The target is a bacterial ABM domain-containing protein.

Target sequence: MFVAVYWWRVHPGKEDQFRAAWRRGTELITRIYGSLGSRLHRAADGRFVGIAEWPDEETWQHAMDAKMAYDEPETRAAFVDAIADAPHDPLLTLTVTDDLLLRTLDVADEDLGRM

Starting nanobody, numbered sequentially along the chain: EVQLVESGGGVVQPGGSLRLSCAASGFTGDYGMMYWYRQAAGIERELIASITFFGTTEYVDSVKGRFTISRDNSENTMYLQMNSLRAEDTGLYYCARESDDGLHWLFLGPEDELYWGQGTLVTVSS

Here is the predicted structure of the unmutated complex.
């Protein structure tokens, strides 16, 4: 399993706009390119950090070569409009060597609100 | 064919004003970010202002408060209002736009994937 880590700084007051566009864009990227999903986090320094899981590096690289594009340009425009700063490359790329995370199927979205 | 055409450059005295325009045509999408760059003699081209489709702007410190970027999406035209001009503002001003194929959907795209205009010359001299 391959992991990519991304960060963004968001304009004050545009956090909800950013998160909405990020959710929709991530949904489309998952369907088009076959990622295993992503989590969005707020870092202590104020950045948003996305951690995406992929079946392998080759699957991720094909999506990167396509620039993670999807056919909802208004969603991409809202995403970019909210961003004050971002890099040109991922913060980290990782290969999972050992996975001891505990995961349960009874963690429903309606009960957690954090996913 | 994709084109960016700048206009409005000229000669002006220190403290004067100019308004630059950039007409965009031939793009398949309307949502690309647009930029103003400038290049003084012997210096690399520098980004000075950017604007999103929704009108969110960014400026470098040297032009904040003096320059205002704007865009009219219905006319596919971007503007740069330049006030309180100084001799160091002299240079060739370029319009740039994200290519529809060059947009990165997670990061800022590489700078070499911008479309560029031909530039319009601004000379600030007494």
């Amino acid at each position: 399993m391959f992991v990519a880590v991304y960060w963004w700084r968001v304009h004050p007051g545009k956090e909800d706009q950013f998160r909405a566009a990020w959710r929709r864009g991530t949904e489309l990227i998952t369907r088009i390119y076959g990622s295993l999903g992503s989590r969005l986090h707020r870092a202590a320094d104020g950045r948003f950090v996305g951690i995406a899981e992929w079946p392998d590096e080759e699957t991720w690289q094909h999506a990167m070569d396509a620039k993670m594009a999807y056919d909802e340009p208004e969603t991409r425009a809202a995403f970019v409009d909210a961003i004050a700063d971002a890099p040109h490359d991922p913060l980290l790329t990782l290969t999972v060597t050992d996975d001891l995370l505990l995961r349960t199927l009874d963690v429903a979205d309606e009960d957690l609100g954090r996913m | 064919e994709v084109q960016l055409v700048e206009s409005g450059g000229g000669v002006v005295q220190p403290g004067g004003s100019l308004r630059l325009s950039c007409a965009a045509s031939g793009f398949t999408g309307d949502y690309g970010m647009m930029y103003w760059y400038r290049q003084a003699a012997g210096i690399e081209r520098e980004l000075i202002a950017s604007i999103t489709f929704f009108g969110t702007t960014e400026y470098v410190d040297s032009v904040k408060g003096r320059f205002t970027i704007s865009r009219d999406n219905s006319e596919n035209t971007m503007y740069l209002q330049m006030n309180s001009l100084r001799a160091e503002d002299t240079g060739l001003y370029y319009c740039a736009r994200e290519s529809d194929d060059g947009l990165h959907w997670l990061f800022l795209g590489p700078e070499d994937e911008l479309y560029w205009g031909q530039g319009t010359l601004v000379t600030v001299s007494s």

All structures and binding outcomes described here are computational predictions, and none has been measured.

## Variant 1

The starting nanobody, as first parent, receives T52->N/E58->G/L103->M. In CDR2, T52 hydrogen-bonds to target D81 and E58 to target H11; in CDR3, L103 rests against target R76. With these mutations introduced, predicted affinity falls sharply. The variant cannot be placed reliably on the target, so contacts cannot identify the cause.

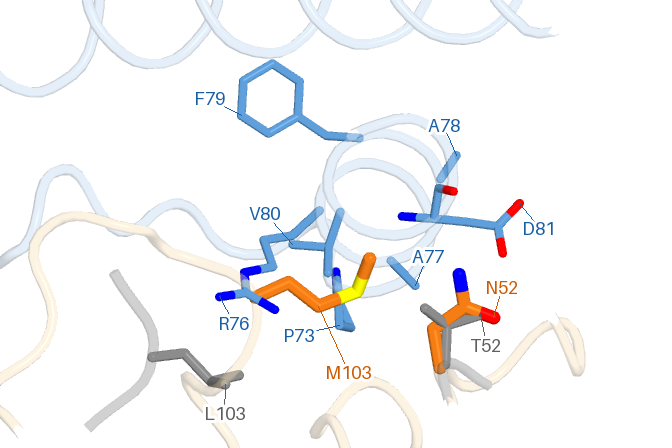
T52->N/L103->M overlaid on the parent's pose near target R76 and D81, with old side chains gray, new ones orange and target residues blue. Throughout, dashed lines are the polar contacts of just the one model drawn; some don't hold up in repeat predictions, and the text doesn't count them.

## Variant 2

The mutation G29->H alters a CDR1 glycine that has no stable target contact. The predicted outcome is improved binding, and this variant becomes the parent. The histidine lies against target P73, probably adding contact surface that glycine cannot supply.

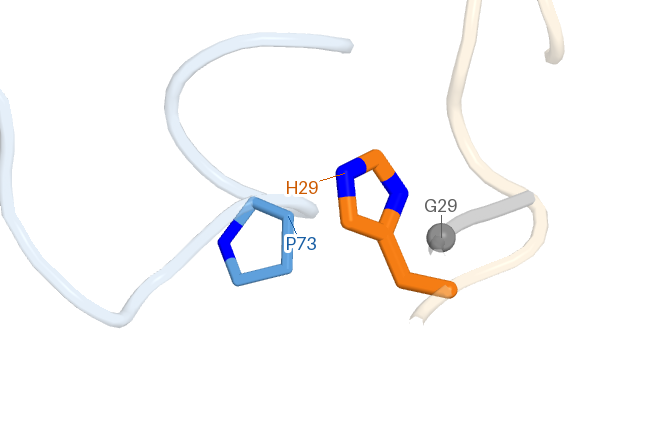
G29->H beside target P73.

## Variant 3

Next is P110->R, at a CDR3 proline with no persistent partner on the target. Predicted binding improves, and the mutation is carried forward. The arginine contacts target H88 and forms a salt bridge with D89, a charge pairing that plausibly explains the gain. Binder F107 also gains a backbone hydrogen bond to target R76, while binder M33 loses target V80.

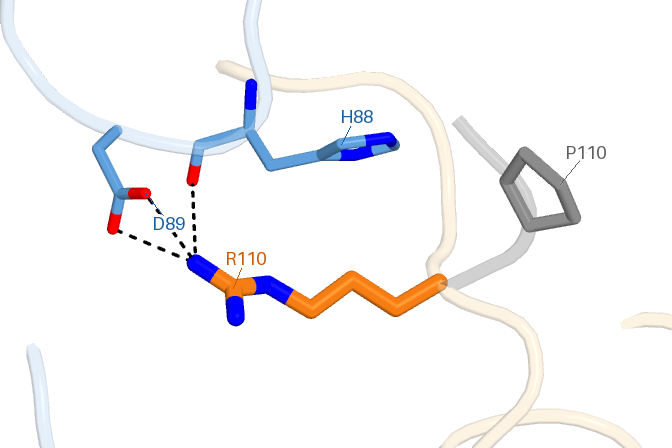
P110->R near target H88 and D89, with the previous binder overlaid on the new pose.

## Variant 4

L103->T replaces the leucine lying against target R76. The computed consequence is preserved binding, and the parent stays. Threonine only grazes target K67 and R76, while binder H104 gains contact with target M68. The leucine therefore seems dispensable.

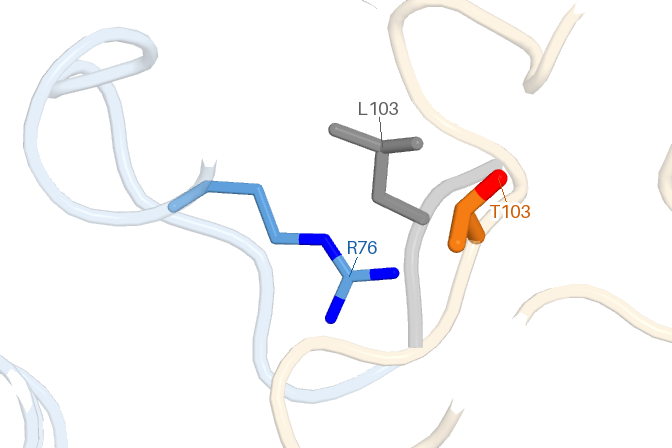
L103->T beside target R76.

## Variant 5

T56->K/W105->I/L108->K alters two loops. T56 contacts target H11 and hydrogen-bonds to K14 and D81. In this parent's model, W105 sits among target residues including W22, I29, M68, Y70 and F79, and L108 meets target I83 and A86. The variant is expected to bind far less tightly and is dropped. No reliable complex emerges; lysine could plausibly disturb either site it enters, but the three effects cannot be separated.

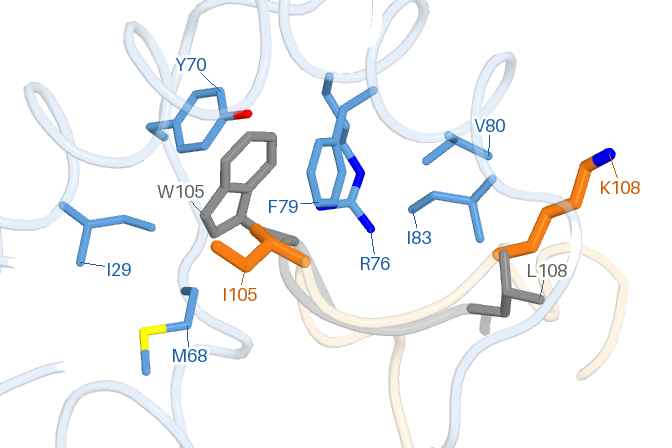
W105->I/L108->K among target I29, M68, Y70, F79 and I83.

## Variant 6

In H29->G/L106->P/L108->A, the outgoing histidine touches target P73, L106 touches target Y6, W8 and M68, and L108 touches target I83 and A86. With all three replaced, modelled affinity drops steeply, and the parent is kept. Glycine loses P73, proline loses M68, and alanine only brushes target V80 and H88. Proline, which has no amide hydrogen, also gives up a backbone hydrogen bond to target W8. Any of these losses may contribute.

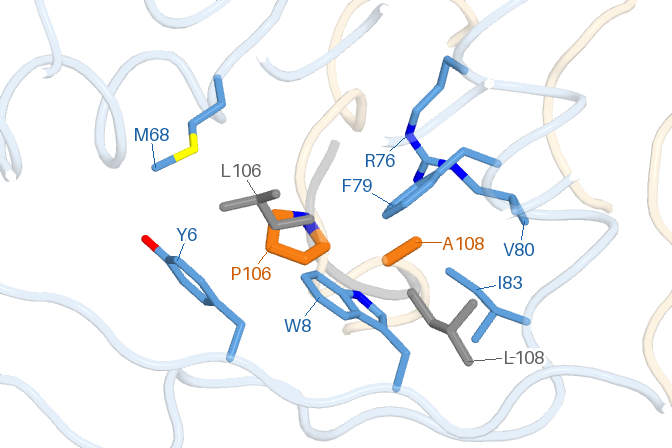
L106->P/L108->A near target Y6, W8, M68, V80 and I83.

## Variant 7

The change W105->F shrinks the CDR3 ring surrounded by target W22, I29, M68, Y70 and F79. The predicted result is essentially no change, so tryptophan stays. Phenylalanine loses the first three of those contacts but keeps Y70, F79 and the backbone hydrogen bonds to target K67 and R76. A smaller aromatic ring apparently suffices.

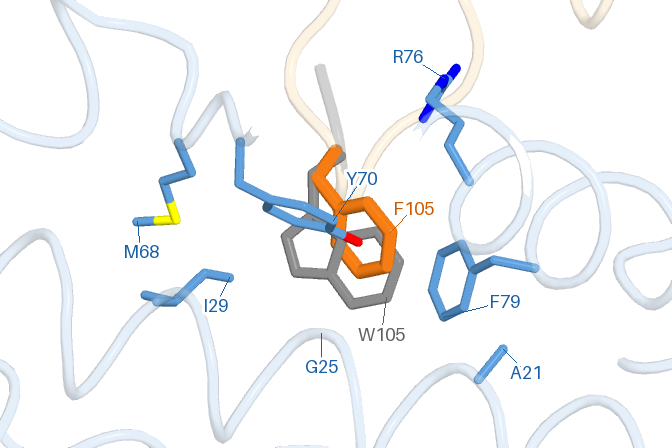
W105->F among target I29, M68, Y70, R76 and F79.

## Variant 8

Here Y31->G removes a CDR1 ring that lies across target P73, E74 and A77. Computed binding worsens, and the mutation is discarded. Glycine makes only marginal contact with A77, and binder L103 loses target R76. Reduced coverage of the target helix is the likely cost.

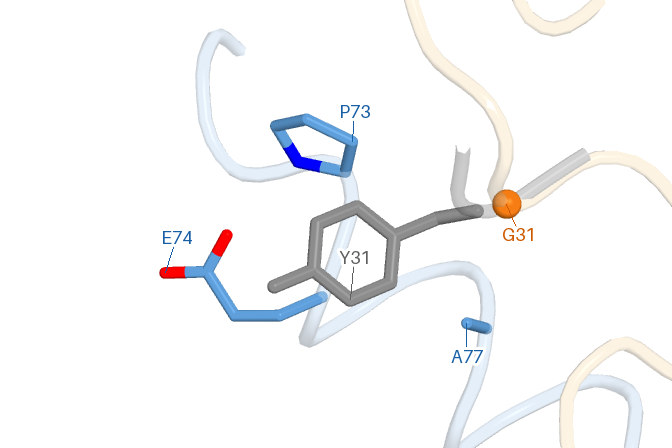
Y31->G beside target P73, E74 and A77.

## Variant 9

F54->H/L103->T/G109->S spans CDR2 and CDR3. F54 covers target A77, A78 and D81, L103 meets target R76, and G109 skims target R76 and H88. The predicted consequence is stronger binding, and all three mutations enter the parent. H54 and S109 keep their predecessors' contacts, T103 touches the target only lightly, and binder H104 gains target M68. Histidine may suit the acidic D81 better than phenylalanine does, but no single mutation can be credited, and L103->T alone is neutral.

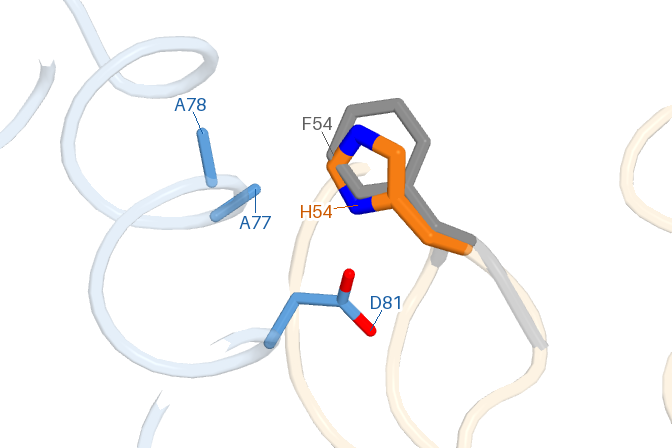
F54->H beside target A77, A78 and D81.

## Variant 10

E58->D shortens a CDR2 side chain that now scarcely reaches target H11 and A84. Taken alone, it is predicted to leave binding about as tight, and it is not adopted. Aspartate has no stable contact, and binder H104 loses target M68. Position 58 appears peripheral.

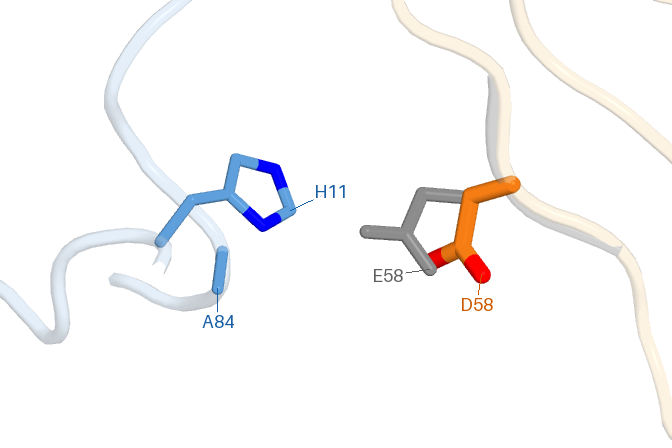
E58->D near target H11 and A84.

## Variant 11

T56->K, now on its own, replaces the threonine that touches target H11 and hydrogen-bonds to K14 and D81. With lysine introduced, predicted affinity falls greatly, and threonine is retained. Lysine keeps H11 but makes neither hydrogen bond; elsewhere, binder M33 gains target V80 and binder L108 loses target A86. The missing bonds and a positive charge near target K14 are plausible causes.

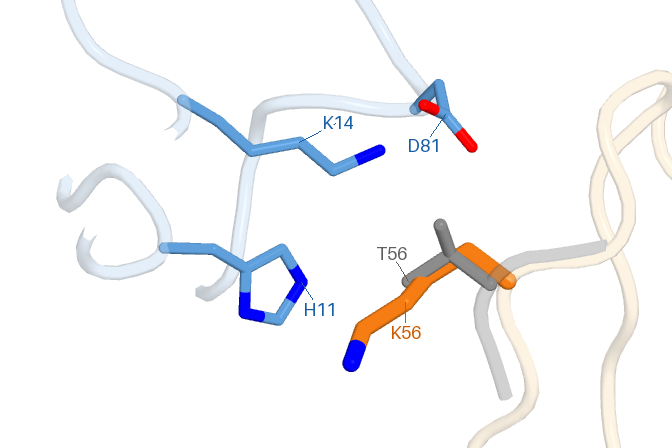
T56->K among target H11, K14 and D81.

## Variant 12

The mutation H104->I alters a CDR3 residue set against target M64, K67 and M68, with a backbone hydrogen bond to R76. The modelled outcome is little change in binding, and the parent stands. Isoleucine keeps all three packing partners, although the hydrogen bond disappears and binder L108 loses target A86. Bulk may matter more here than histidine's polarity.

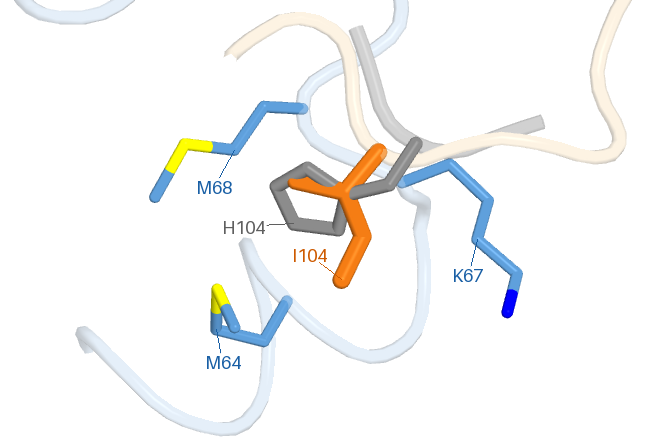
H104->I against target M64, K67 and M68.

## Variant 13

H29->F/H54->Y/H104->S replaces three histidines, which respectively touch target P73; A77, A78 and D81; and M64, K67 and M68. Predicted binding worsens, so the histidines remain. Both new rings preserve the old contacts, whereas serine touches target K67 and hydrogen-bonds to its backbone but loses both methionines. That lost packing could explain the decline, though it is not tested separately.

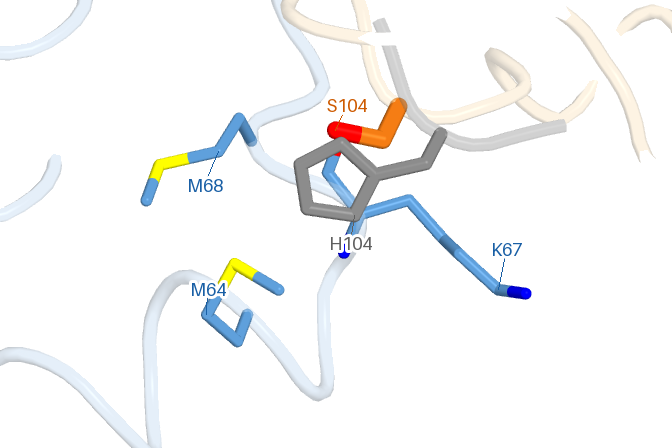
H104->S near target M64, K67 and M68.

## Variant 14

In Y31->R/E58->F/L106->Y, the original Y31 covers target P73, E74 and A77, E58 grazes target H11 and A84, and L106 meets target Y6 and M68. The expected consequence is preserved binding, and the parent is unchanged. Arginine loses E74, and phenylalanine finds no lasting partner. Y106 adds packing with target W8, I29 and F79 and a hydrogen bond to T26, while binder W105 gains target T75. Gains and losses may cancel, or each may be small.

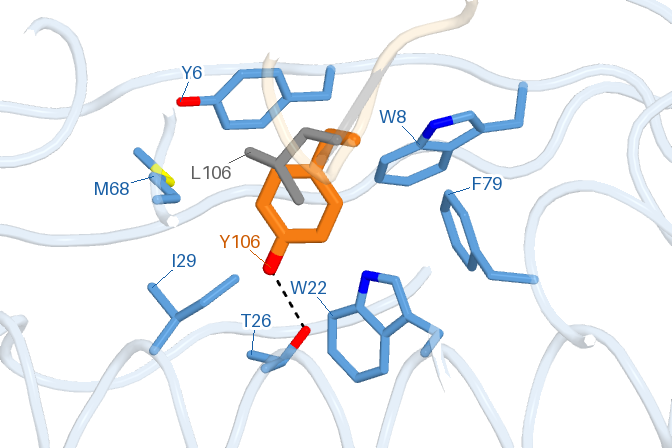
L106->Y among target Y6, W8, T26, I29, M68 and F79.

## Variant 15

T56->R again replaces the threonine bonded to target K14 and D81. This single-mutation variant is predicted to bind far less tightly than the parent and is set aside. Arginine hydrogen-bonds to target H11 and forms a salt bridge with D81, but brings its charge close to K14. Binder W105 also loses its backbone hydrogen bond to target R76. As with lysine, a long cationic side chain seems ill suited here, even when it adds contacts.

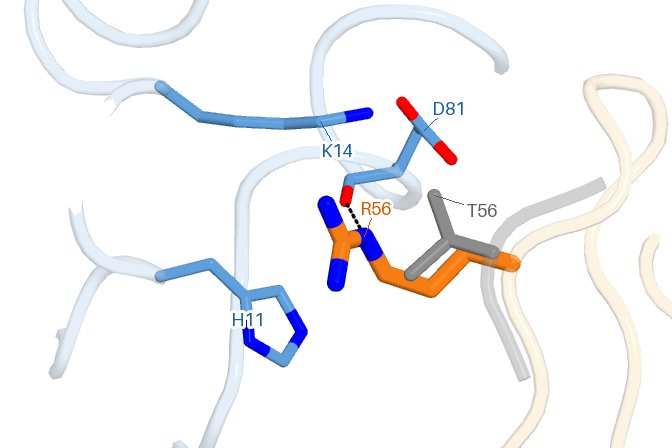
T56->R among target H11, K14 and D81.

## Variant 16

Y31->P replaces the tyrosine spanning target P73, E74 and A77. With proline in place, computed affinity falls, and tyrosine is kept. Proline retains P73 and A77 but not E74. Binder H29 loses target P73 and binder W105 its backbone bond to target R76, although binder M33 gains target V80. Like glycine, proline probably covers too little of the helix, and it may also reshape CDR1.

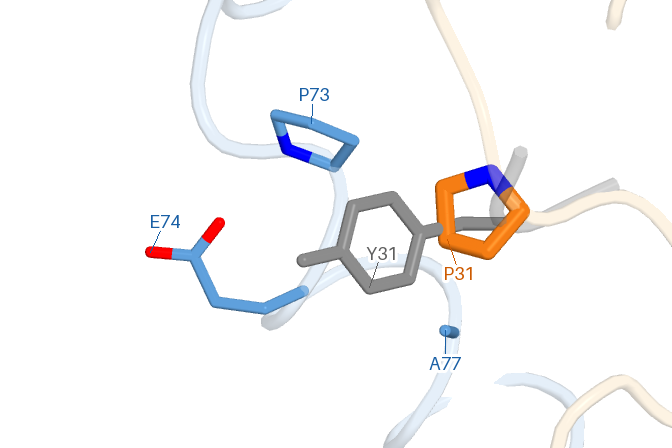
Y31->P beside target P73, E74 and A77.

## Variant 17

The change F107->D affects a CDR3 ring nestled between target Y6 and the P87–P90 loop. The predicted outcome is a large decline in binding, and the parent is retained. Aspartate contacts only target H88. Binder H104 loses target M64 and M68, and binder W105 loses its backbone pairing with target K67. A small anion probably cannot fill the ring's place and may be repelled by target D89.

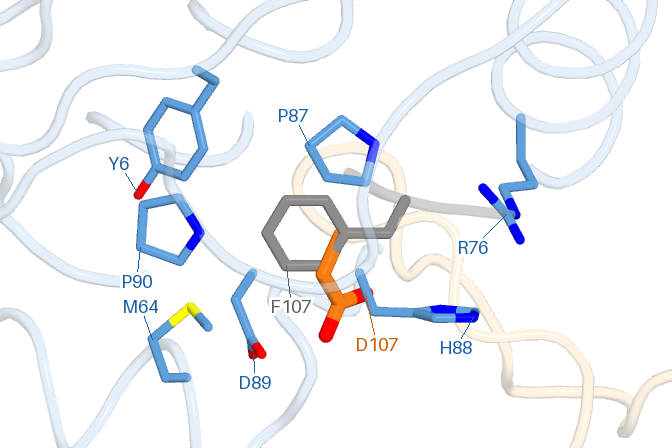
F107->D near target Y6, P87, H88, D89 and P90.

## Overall ranking and target preferences

The best design is variant 9, which carries G29->H/F54->H/L103->T/G109->S/P110->R. It is predicted to bind far better than the starting nanobody, and its interface is modelled with confidence.

Final sequence: EVQLVESGGGVVQPGGSLRLSCAASGFTHDYGMMYWYRQAAGIERELIASITFHGTTEYVDSVKGRFTISRDNSENTMYLQMNSLRAEDTGLYYCARESDDGTHWLFLSREDELYWGQGTLVTVSS

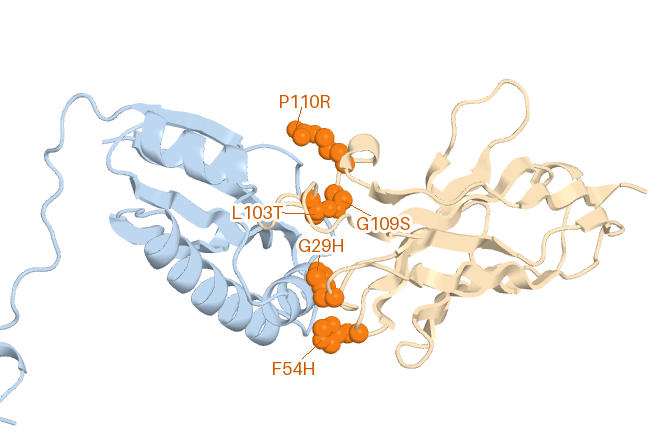
The final complex, with the target pale blue, the binder pale orange and side chains that differ from the start as orange spheres.

The predictions favor a largely hydrophobic CDR3 stretch at positions 104–108, held by backbone hydrogen bonds to target W8, K67, R76 and H88. Within it, they support histidine or isoleucine at 104, tryptophan or phenylalanine at 105, and phenylalanine at 107. Large, mostly nonpolar residues seem preferable at 106 and 108, although that evidence comes from combined mutations. On either side, binder R110 pairs with target D89, and binder E98, which is never varied, pairs with target R76.

Along the target's P73–D81 helix, the models favor binder histidine at 29 and a large side chain such as tyrosine at 31. The best design surrounds target D81 with H54 and the small hydrogen-bonding residues T52 and T56. Binder positions 58 and 103 tolerate the single mutations tried. The predictions argue against lysine or arginine at 56, aspartate at 107, and glycine or proline at 31, and less conclusively against proline at 106.